# Antibody Fv mutants against Colletotrichum thioredoxin-like protein 4A

The target is thioredoxin-like protein 4A from Colletotrichum: MGSIVIPHLNSGWHVDQAILSEEERLVVIRFGRDADPSCMQQDEVLYRISERVKNFAVIYVCDIDQVPDFNQMYELYDPCTIMFFFRNKHMMVDFGTGNNNKVRRRHNPS

The starting Fv, numbered sequentially along each chain: VH: QVQLVESGGGVVQPGRSLRLSCAASGFKIKKSLIHWVRQAPGKGLEWVALISGLWDRKYYADSVKGRFTISRDNSKNTVYLQVNTLRAEDTALYYCARFIFIKPDTGIPYKFYWGQGTLVTVSS VL: QSVLTQPPSVSAAPGQMVTISCSGSSSNIGNQAFSWYQHLPGTAPKLLIYDNNKRPSGIPDRFSGSKSGTSVTLGITGLQTGDEADYYCGTDGSKDQPYVFGGGTKLTVL

Predicted starting complex, target first:
Amino acid sequence: MGSIVIPHLNSGWHVDQAILSEEERLVVIRFGRDADPSCMQQDEVLYRISERVKNFAVIYVCDIDQVPDFNQMYELYDPCTIMFFFRNKHMMVDFGTGNNNKVRRRHNPS
Amino acid sequence: QVQLVESGGGVVQPGRSLRLSCAASGFKIKKSLIHWVRQAPGKGLEWVALISGLWDRKYYADSVKGRFTISRDNSKNTVYLQVNTLRAEDTALYYCARFIFIKPDTGIPYKFYWGQGTLVTVSS
Amino acid sequence: QSVLTQPPSVSAAPGQMVTISCSGSSSNIGNQAFSWYQHLPGTAPKLLIYDNNKRPSGIPDRFSGSKSGTSVTLGITGLQTGDEADYYCGTDGSKDQPYVFGGGTKLTVL
């Protein structure tokens, strides 16, 4: 449900531009598959909060099969990974709620 | 203020190579998404290549894939297009361009900065 | 490479109006936003219309754009001799071809 309405990043260069486009807001990207039950659960939460946080964050989803560009770099092997970027850099965020909500570590390009 | 200037074109024989340059001024080429677009004589605009801003991911038109290589040198504020194994159909005016998007997910540009082009002529 | 079809040429007298069409398959055109470019030989292309129907600053309102289903249209009213140029539609492409131009339309002002 939420997965259908959240903006989709359909290529590696769209992901690149989404992260680069925000100087003041947090960029949130859910990597996974829309049909995966854990992604569907996370996307519903992301969708419900999206309007409330729009001044502070922008939220996207990205399919790891159609856009495999980041899978090795960010170790996107879990069914659902939520990553946070601020000012073009990956942020480490610990939800502290469970394995399905853990932030994945990445290497920063320079 | 913002400028892109292409150079490195010339007359070459088929099978030879050139390196085209896209020098930026008024902004930093670092983290900029840059396209190359060409126009053959009497033909329309054809997209050729793209280098992405954050990770330098590279994309090529099928017509040039395997023969052309795009790259970036931040210290010279310049993007290059290495054009190898040139064919007669590669004869064109080559532009570099920077697109600025309002919505990165849909790729909706609202500003474009183009150079004036550099001519590549491939002839026997 | 191009999957966007434009008429090769159009013509009209000064003061008249002309439309230029751009069409593709339903899967290519459905939800995409289109731009229009004016190209005078020997100069850089100039953006006339973005996001289907929006004009950048400095573009007079006699240039207009519209989208209906799988087809987009550039309208030019009050034709001037300086409008003689090539006109291209363009749109966001796929991960394998990030941008797509139409074949171009030569406008002659008689």

Nothing here has been assayed; every structure and every effect on binding is a model's prediction.

## Heavy W55I

The heavy W55I mutant is predicted to bind more weakly than the starting design. In CDR-H2, the tryptophan lies against target D16, I19, F70, M73 and Y74, and its backbone hydrogen-bonds to D16. Isoleucine keeps only the contact with M73. A short, branched side chain probably cannot span this largely hydrophobic patch as an aromatic ring can. The starting design remains the working design.

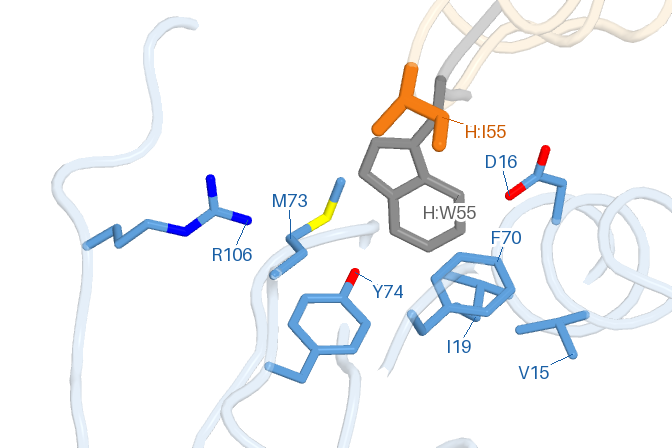
Heavy W55I beside target D16, I19, F70, M73 and Y74, with the old side chain gray, the new one orange and the target's residues blue. The close-ups each come from a single predicted structure, whose polar contacts are dashed; the description keeps to bonds found in a majority of the models.

## Heavy D105T and light K95S

Think of heavy D105T with light K95S as a downgrade to predicted binding. In CDR-H3, the threonine stays against target Y60 but loses the aspartate's contact with P7. In CDR-L3, the serine still meets target S11 but lacks the lysine's hydrogen bond to the backbone of Q66, presumably for want of reach. Either loss could be responsible, and neither mutation is kept.

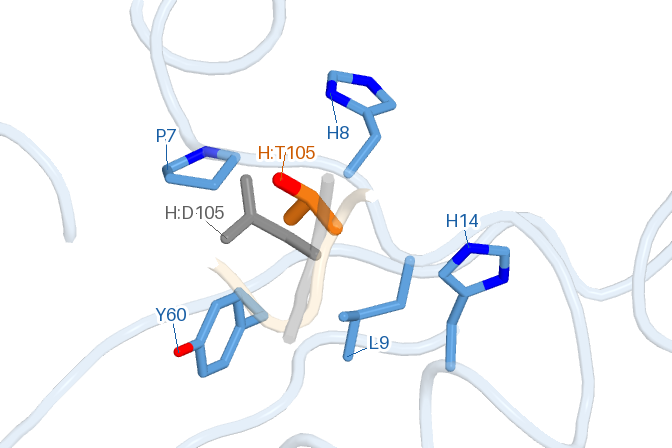
Heavy D105T with target P7, H14 and Y60 nearby.

## Heavy S52T and W55F

With heavy S52T and W55F, the Fv is expected to bind more tightly. Threonine adds a methyl group while preserving the serine's contacts with target W13 and D16, including the hydrogen bond to D16. Phenylalanine, unlike the earlier isoleucine, retains the backbone bond to D16 and covers I19, F70 and M73, though Y74 drops away. Heavy L54 also loses target L20.

These contacts suggest why both mutations are tolerated, but do not explain the gain or assign it to either one. The pair enters the working design.

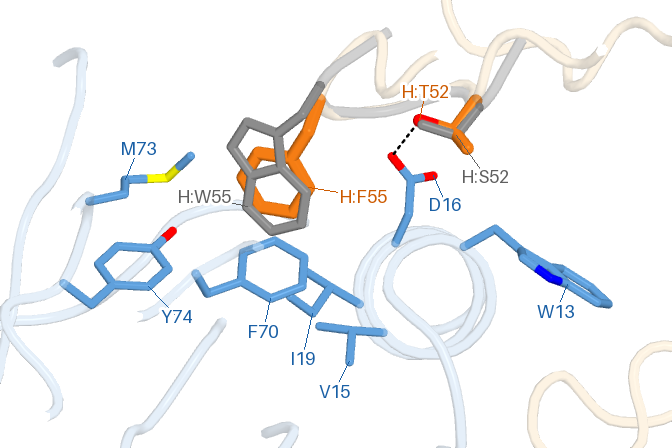
Heavy W55F and S52T among target W13, D16, I19, F70, M73 and Y74.

## Heavy K31E

Under heavy K31E, modelled binding is worse. The CDR-H1 lysine rests against target L20 and hydrogen-bonds to N88, whereas glutamate only grazes these residues and the target's C-terminal tail. The Fv shifts: heavy L54 and F55 pick up contacts, but heavy L50 leaves target W13 and heavy P104 leaves Q17 and A18. Lysine's long hydrocarbon stem and hydrogen-bond-donating tip seem the better match, and it stays.

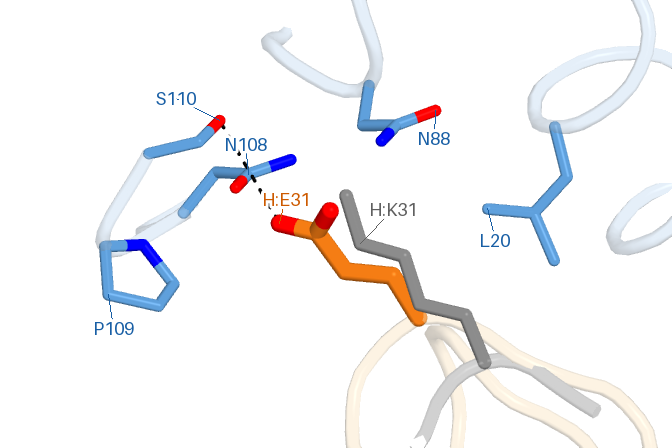
Heavy K31E near target L20, N88 and the tail residues N108 to S110.

## Heavy Y59K and F101S

The mutant carrying heavy Y59K and F101S has far weaker predicted binding than the working design. Heavy Y59 lies against target W13 and hydrogen-bonds to both its backbone and D69, while heavy F101 touches W13 and Q17. Lysine and serine make only glancing contacts in their place.

The Fv moves, and although heavy R57 gains a salt bridge to target D16, heavy K31 loses L20 and N88 and heavy T52 loses W13. Removing both rings from around W13 plausibly unsettles the interface, though their separate roles cannot be read from this mutant. Both mutations are dropped.

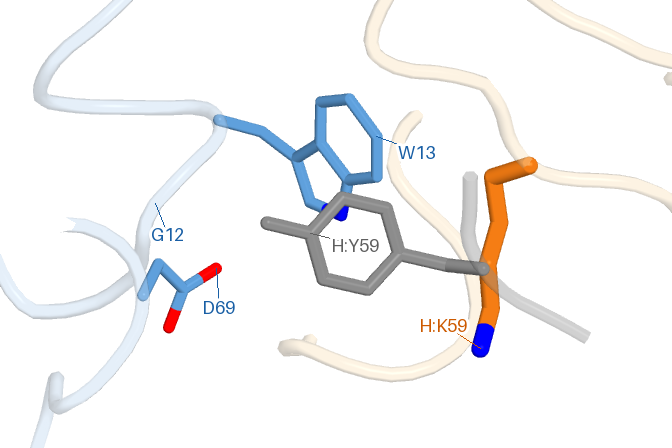
Heavy Y59K next to target G12, W13 and D69.

## Heavy Y59F

Heavy Y59F amounts to a large downgrade in predicted binding. The model no longer places the Fv reliably, so there are no new contacts to interpret. Phenylalanine differs from tyrosine only by the missing hydroxyl, which suggests that the hydrogen bonds to the target's W13 backbone and D69 matter and that the ring alone is insufficient. Tyrosine is retained.

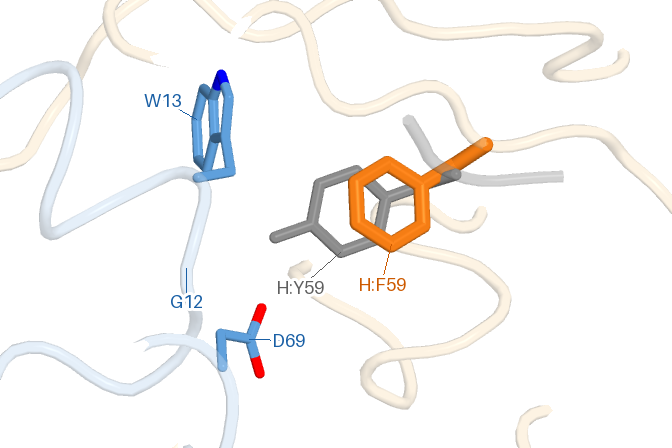
Heavy Y59F with target G12, W13 and D69.

## Heavy R57L and light D92E

With heavy R57L and light D92E, the Fv may well bind more strongly, according to the model. Leucine gives up the arginine's salt bridge to target D69 and settles against G12, where the absence of a side chain leaves room for a nonpolar group. The longer glutamate keeps the aspartate's contact with target W13 and its hydrogen bond to H14. Elsewhere, heavy D105 parts from target P7 and Y60.

The salt bridge is evidently dispensable in this combination, but the gain cannot be credited to one mutation. Both join the working design.

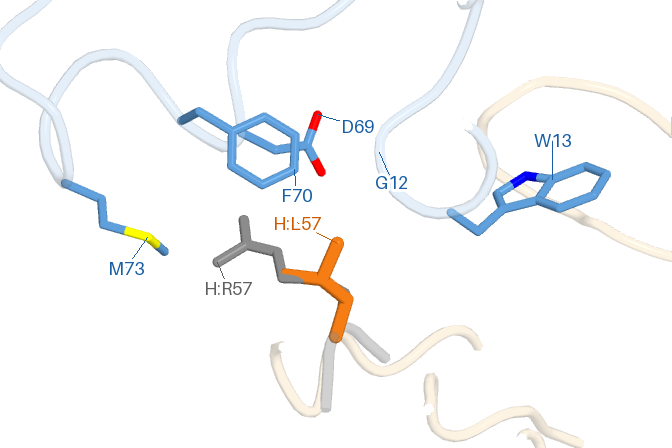
Heavy R57L near target G12, W13, D69 and F70.

## Heavy L54F

Under heavy L54F, predicted binding is essentially unaffected. Like leucine, phenylalanine touches target I19 and N88 and hydrogen-bonds to D16 through its backbone, and its ring also reaches L20, F85 and K89. Heavy D105 regains target Y60 as light K95 loses S11. The position seems to have room for a ring without rewarding the wider contact, so leucine stays.

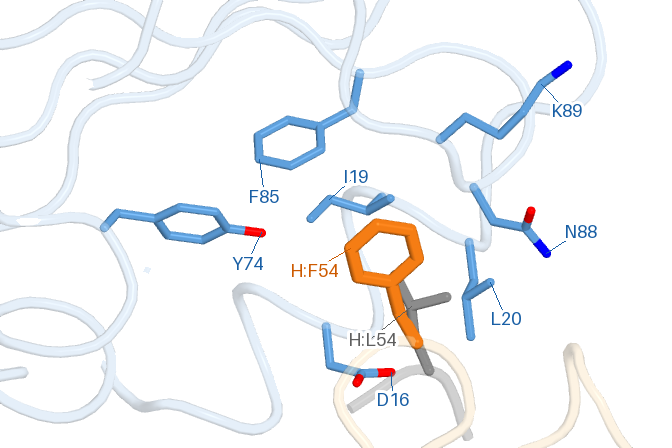
Heavy L54F among target D16, I19, L20, F85, N88 and K89.

## Heavy T52H

The heavy T52H mutant is computed to bind far more weakly than the working design, and its position on the target becomes uncertain. Threonine, like serine before it, fits against target W13 and D16 and hydrogen-bonds to D16. Histidine can also donate a hydrogen bond, but its ring is probably too bulky for this space. The mutation is set aside.

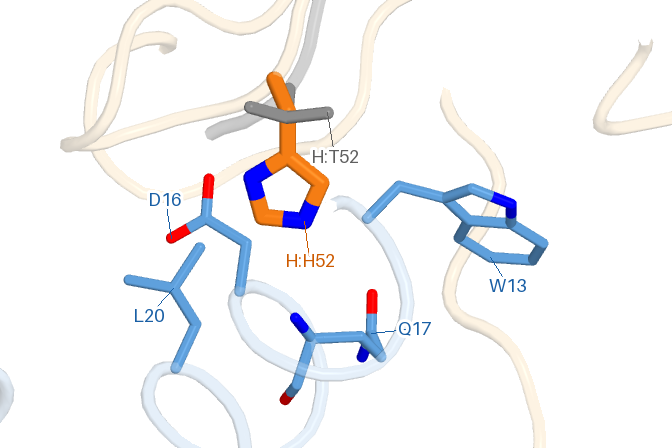
Heavy T52H beside target W13, D16, Q17 and L20.

## Heavy L33F

Think of heavy L33F as an upgrade to modelled binding. In the working design, this CDR-H1 leucine only brushes target Q17. Phenylalanine lies across D16, Q17 and L20, on one face of a target helix. The Fv resettles, bringing heavy I100 against Q17 and letting the backbone of heavy F101 hydrogen-bond to it. The ring appears to fill space that leucine leaves open, and as the sole mutation it earns the credit. It is carried forward.

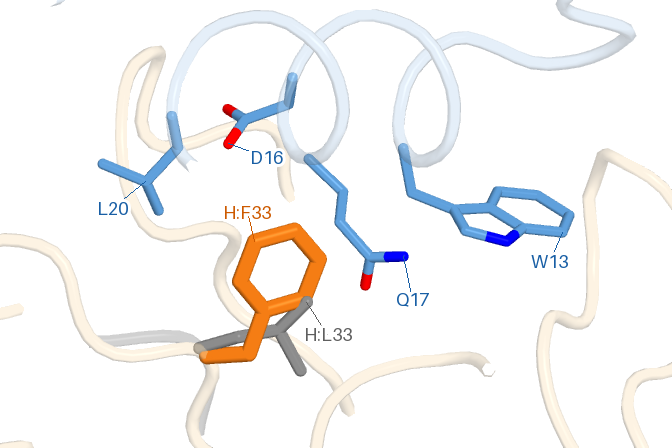
Heavy L33F facing target W13, D16, Q17 and L20.

## Heavy K28T and F101L

With heavy K28T and F101L, the Fv is expected to bind much as before. Neither lysine nor threonine at heavy 28, in CDR-H1, makes a lasting contact with the target. At heavy 101, leucine reproduces the phenylalanine's contact with target W13 and its backbone hydrogen bond to Q17. The unchanged contacts fit the neutral result, and the working design stands.

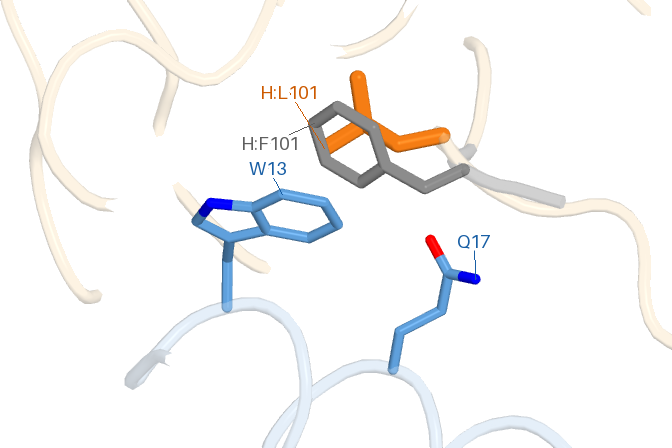
Heavy F101L next to target W13 and Q17.

## Heavy T52Y and I102T

Under heavy T52Y and I102T, predicted binding is far worse, and no dependable arrangement of the complex emerges. The isoleucine in CDR-H3 only skims target Q17, whereas heavy T52 sits closely against W13 and D16. Given the histidine result, crowding by the tyrosine ring is the likelier cause, although I102T is not tested alone. Neither is adopted.

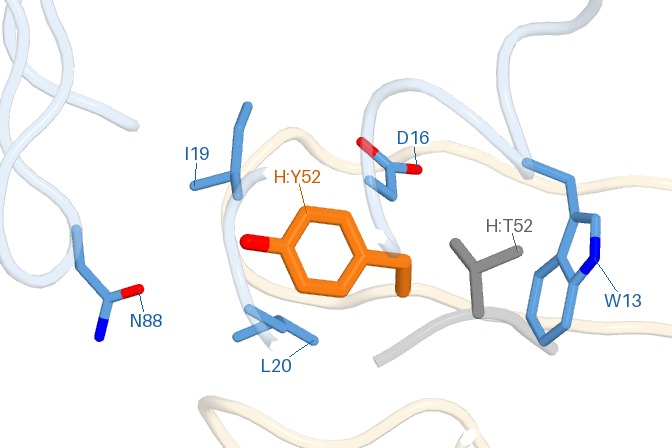
Heavy T52Y with target W13, D16, I19 and L20.

## Heavy F101L and light G30A

For the mutant with heavy F101L and light G30A, predicted binding is on par with that of the working design. Leucine again keeps the contact with target W13 and the backbone bond to Q17, and the backbone of heavy I102 now bonds to Q17 as well. Light position 30, in CDR-L1, has no steady contact as either glycine or alanine. The added hydrogen bond brings no evident benefit, and the pair is not kept.

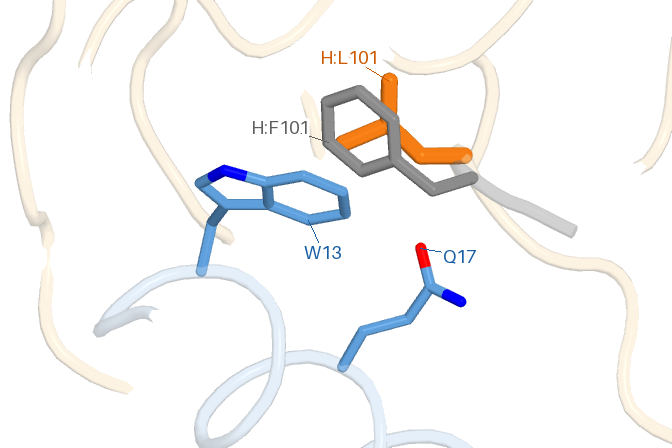
Heavy F101L alongside target W13 and Q17.

## Heavy F101N

Heavy F101N is a neutral mutation for computed binding. Asparagine loses the contact with target W13 but preserves the hydrogen bond to Q17, which comes from the main chain. With heavy F33 in place, this position seems to depend little on its side chain. That casts suspicion on Y59K in the earlier pairing with F101S, though that mutant predates L33F. Phenylalanine remains.

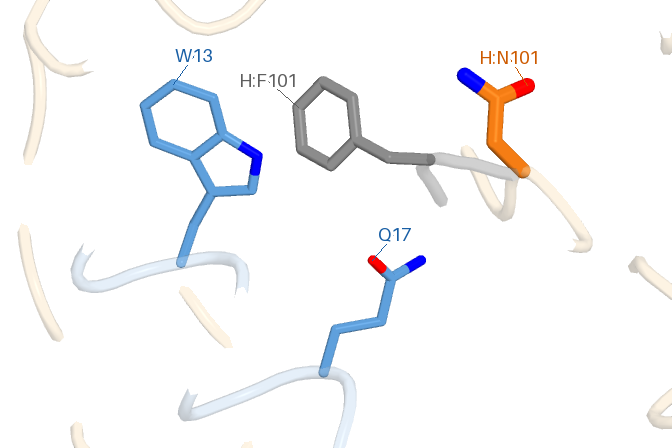
Heavy F101N near target W13 and Q17.

## Heavy L57M

With heavy L57M, the model suggests the Fv binds about as well as before. Methionine keeps the leucine's contact with target G12 and extends to D69 and F70, while heavy F55 loses Y74. The gain and loss may offset each other, and either nonpolar side chain appears to suit the site. The working design keeps leucine.

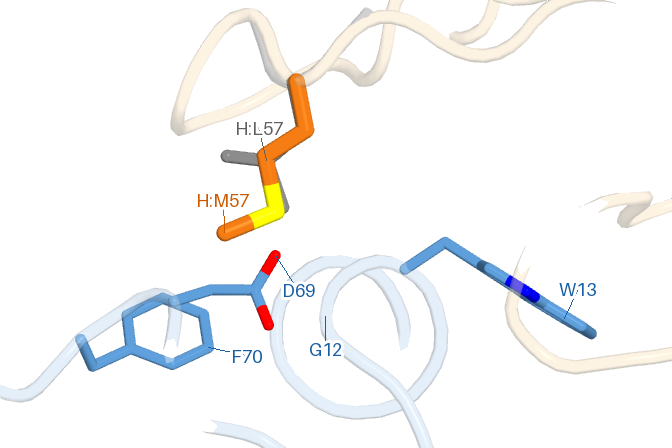
Heavy L57M beside target G12, D69 and F70.

## Heavy L50K

Under heavy L50K, modelled binding is far worse. This CDR-H2 leucine is only in light contact with target W13, and lysine lies more fully against it. Heavy F101 and P104 gain contacts around target Q17, while heavy I100 loses Q17 and heavy F55 loses Y74. These exchanges do not account for so large a drop; the likely cost is burying a positive charge with no acidic partner. The mutation is discarded.

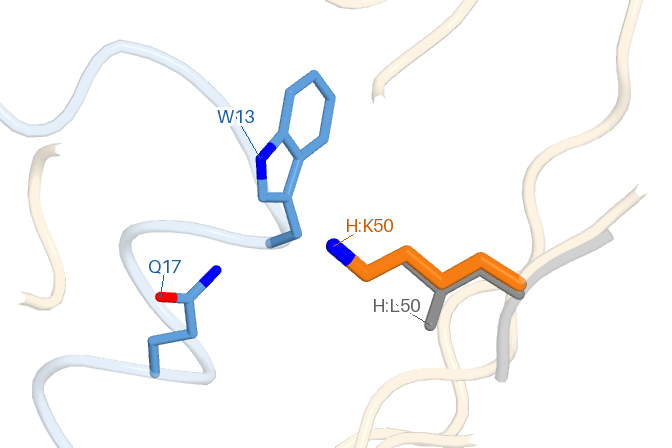
Heavy L50K with target W13 and Q17.

## Light D96M

The light D96M mutant is predicted to bind on a level with the working design. The CDR-L3 aspartate just grazes target W13, and methionine makes no persistent contact. The position seems too peripheral for the loss of charge to matter, and aspartate stays.

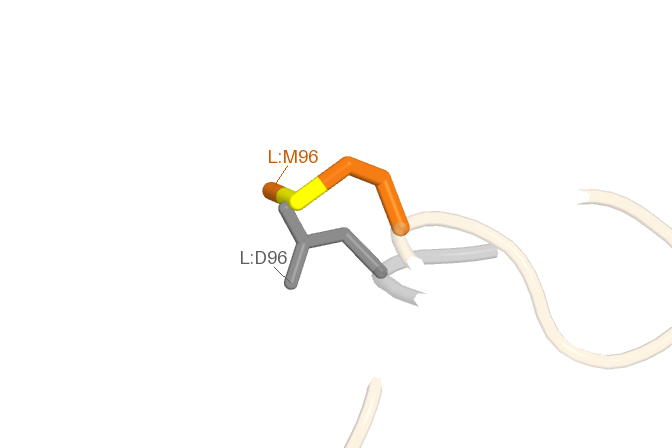
Light D96M, with no target residue close enough to be drawn.

## What the target wants from a binder

The best design overall carries heavy L33F, S52T, W55F and R57L with light D92E. Its interface is modelled with confidence, and its predicted binding is far better than that of the starting design.

Its sequence: VH: QVQLVESGGGVVQPGRSLRLSCAASGFKIKKSFIHWVRQAPGKGLEWVALITGLFDLKYYADSVKGRFTISRDNSKNTVYLQVNTLRAEDTALYYCARFIFIKPDTGIPYKFYWGQGTLVTVSS VL: QSVLTQPPSVSAAPGQMVTISCSGSSSNIGNQAFSWYQHLPGTAPKLLIYDNNKRPSGIPDRFSGSKSGTSVTLGITGLQTGDEADYYCGTEGSKDQPYVFGGGTKLTVL

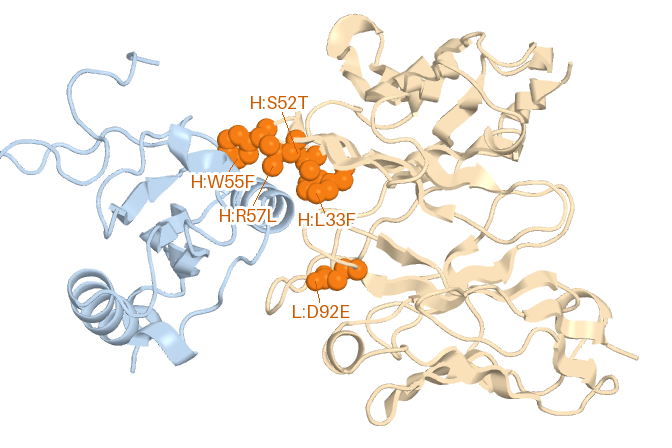
The final complex, with the target pale blue, the Fv pale orange and the side chains that differ from the start as orange spheres.

The predictions favor an interface centered on the target helix bearing W13, D16, Q17, I19 and L20, carried mostly by the heavy chain. Target D16 takes hydrogen bonds from heavy T52 and the backbone of heavy 53 to 55, and position 52 suits a small hydroxyl-bearing side chain. Aromatic rings are favored at heavy 33, over target D16, Q17 and L20, and at heavy 55, over I19, F70, M73 and Y74. Heavy 59 calls for tyrosine, hydroxyl included, beside target W13.

Around this core, the predictions favor lysine at heavy 31 for target L20 and N88, and leucine over lysine at heavy 50. With evidence only from paired mutations, they also support an acid at light 92 for target H14 and lysine at light 95 for the Q66 backbone. Heavy 54 and 57 each accept more than one hydrophobic side chain, and heavy 101 accepts leucine or asparagine once heavy F33 is present.

The changes to avoid, by these predictions, are a ring at heavy 52, loss of the hydroxyl at heavy 59, lysine at heavy 50, glutamate at heavy 31 and isoleucine at heavy 55. Wider contact alone, as at heavy 54 and 57, brings no predicted gain.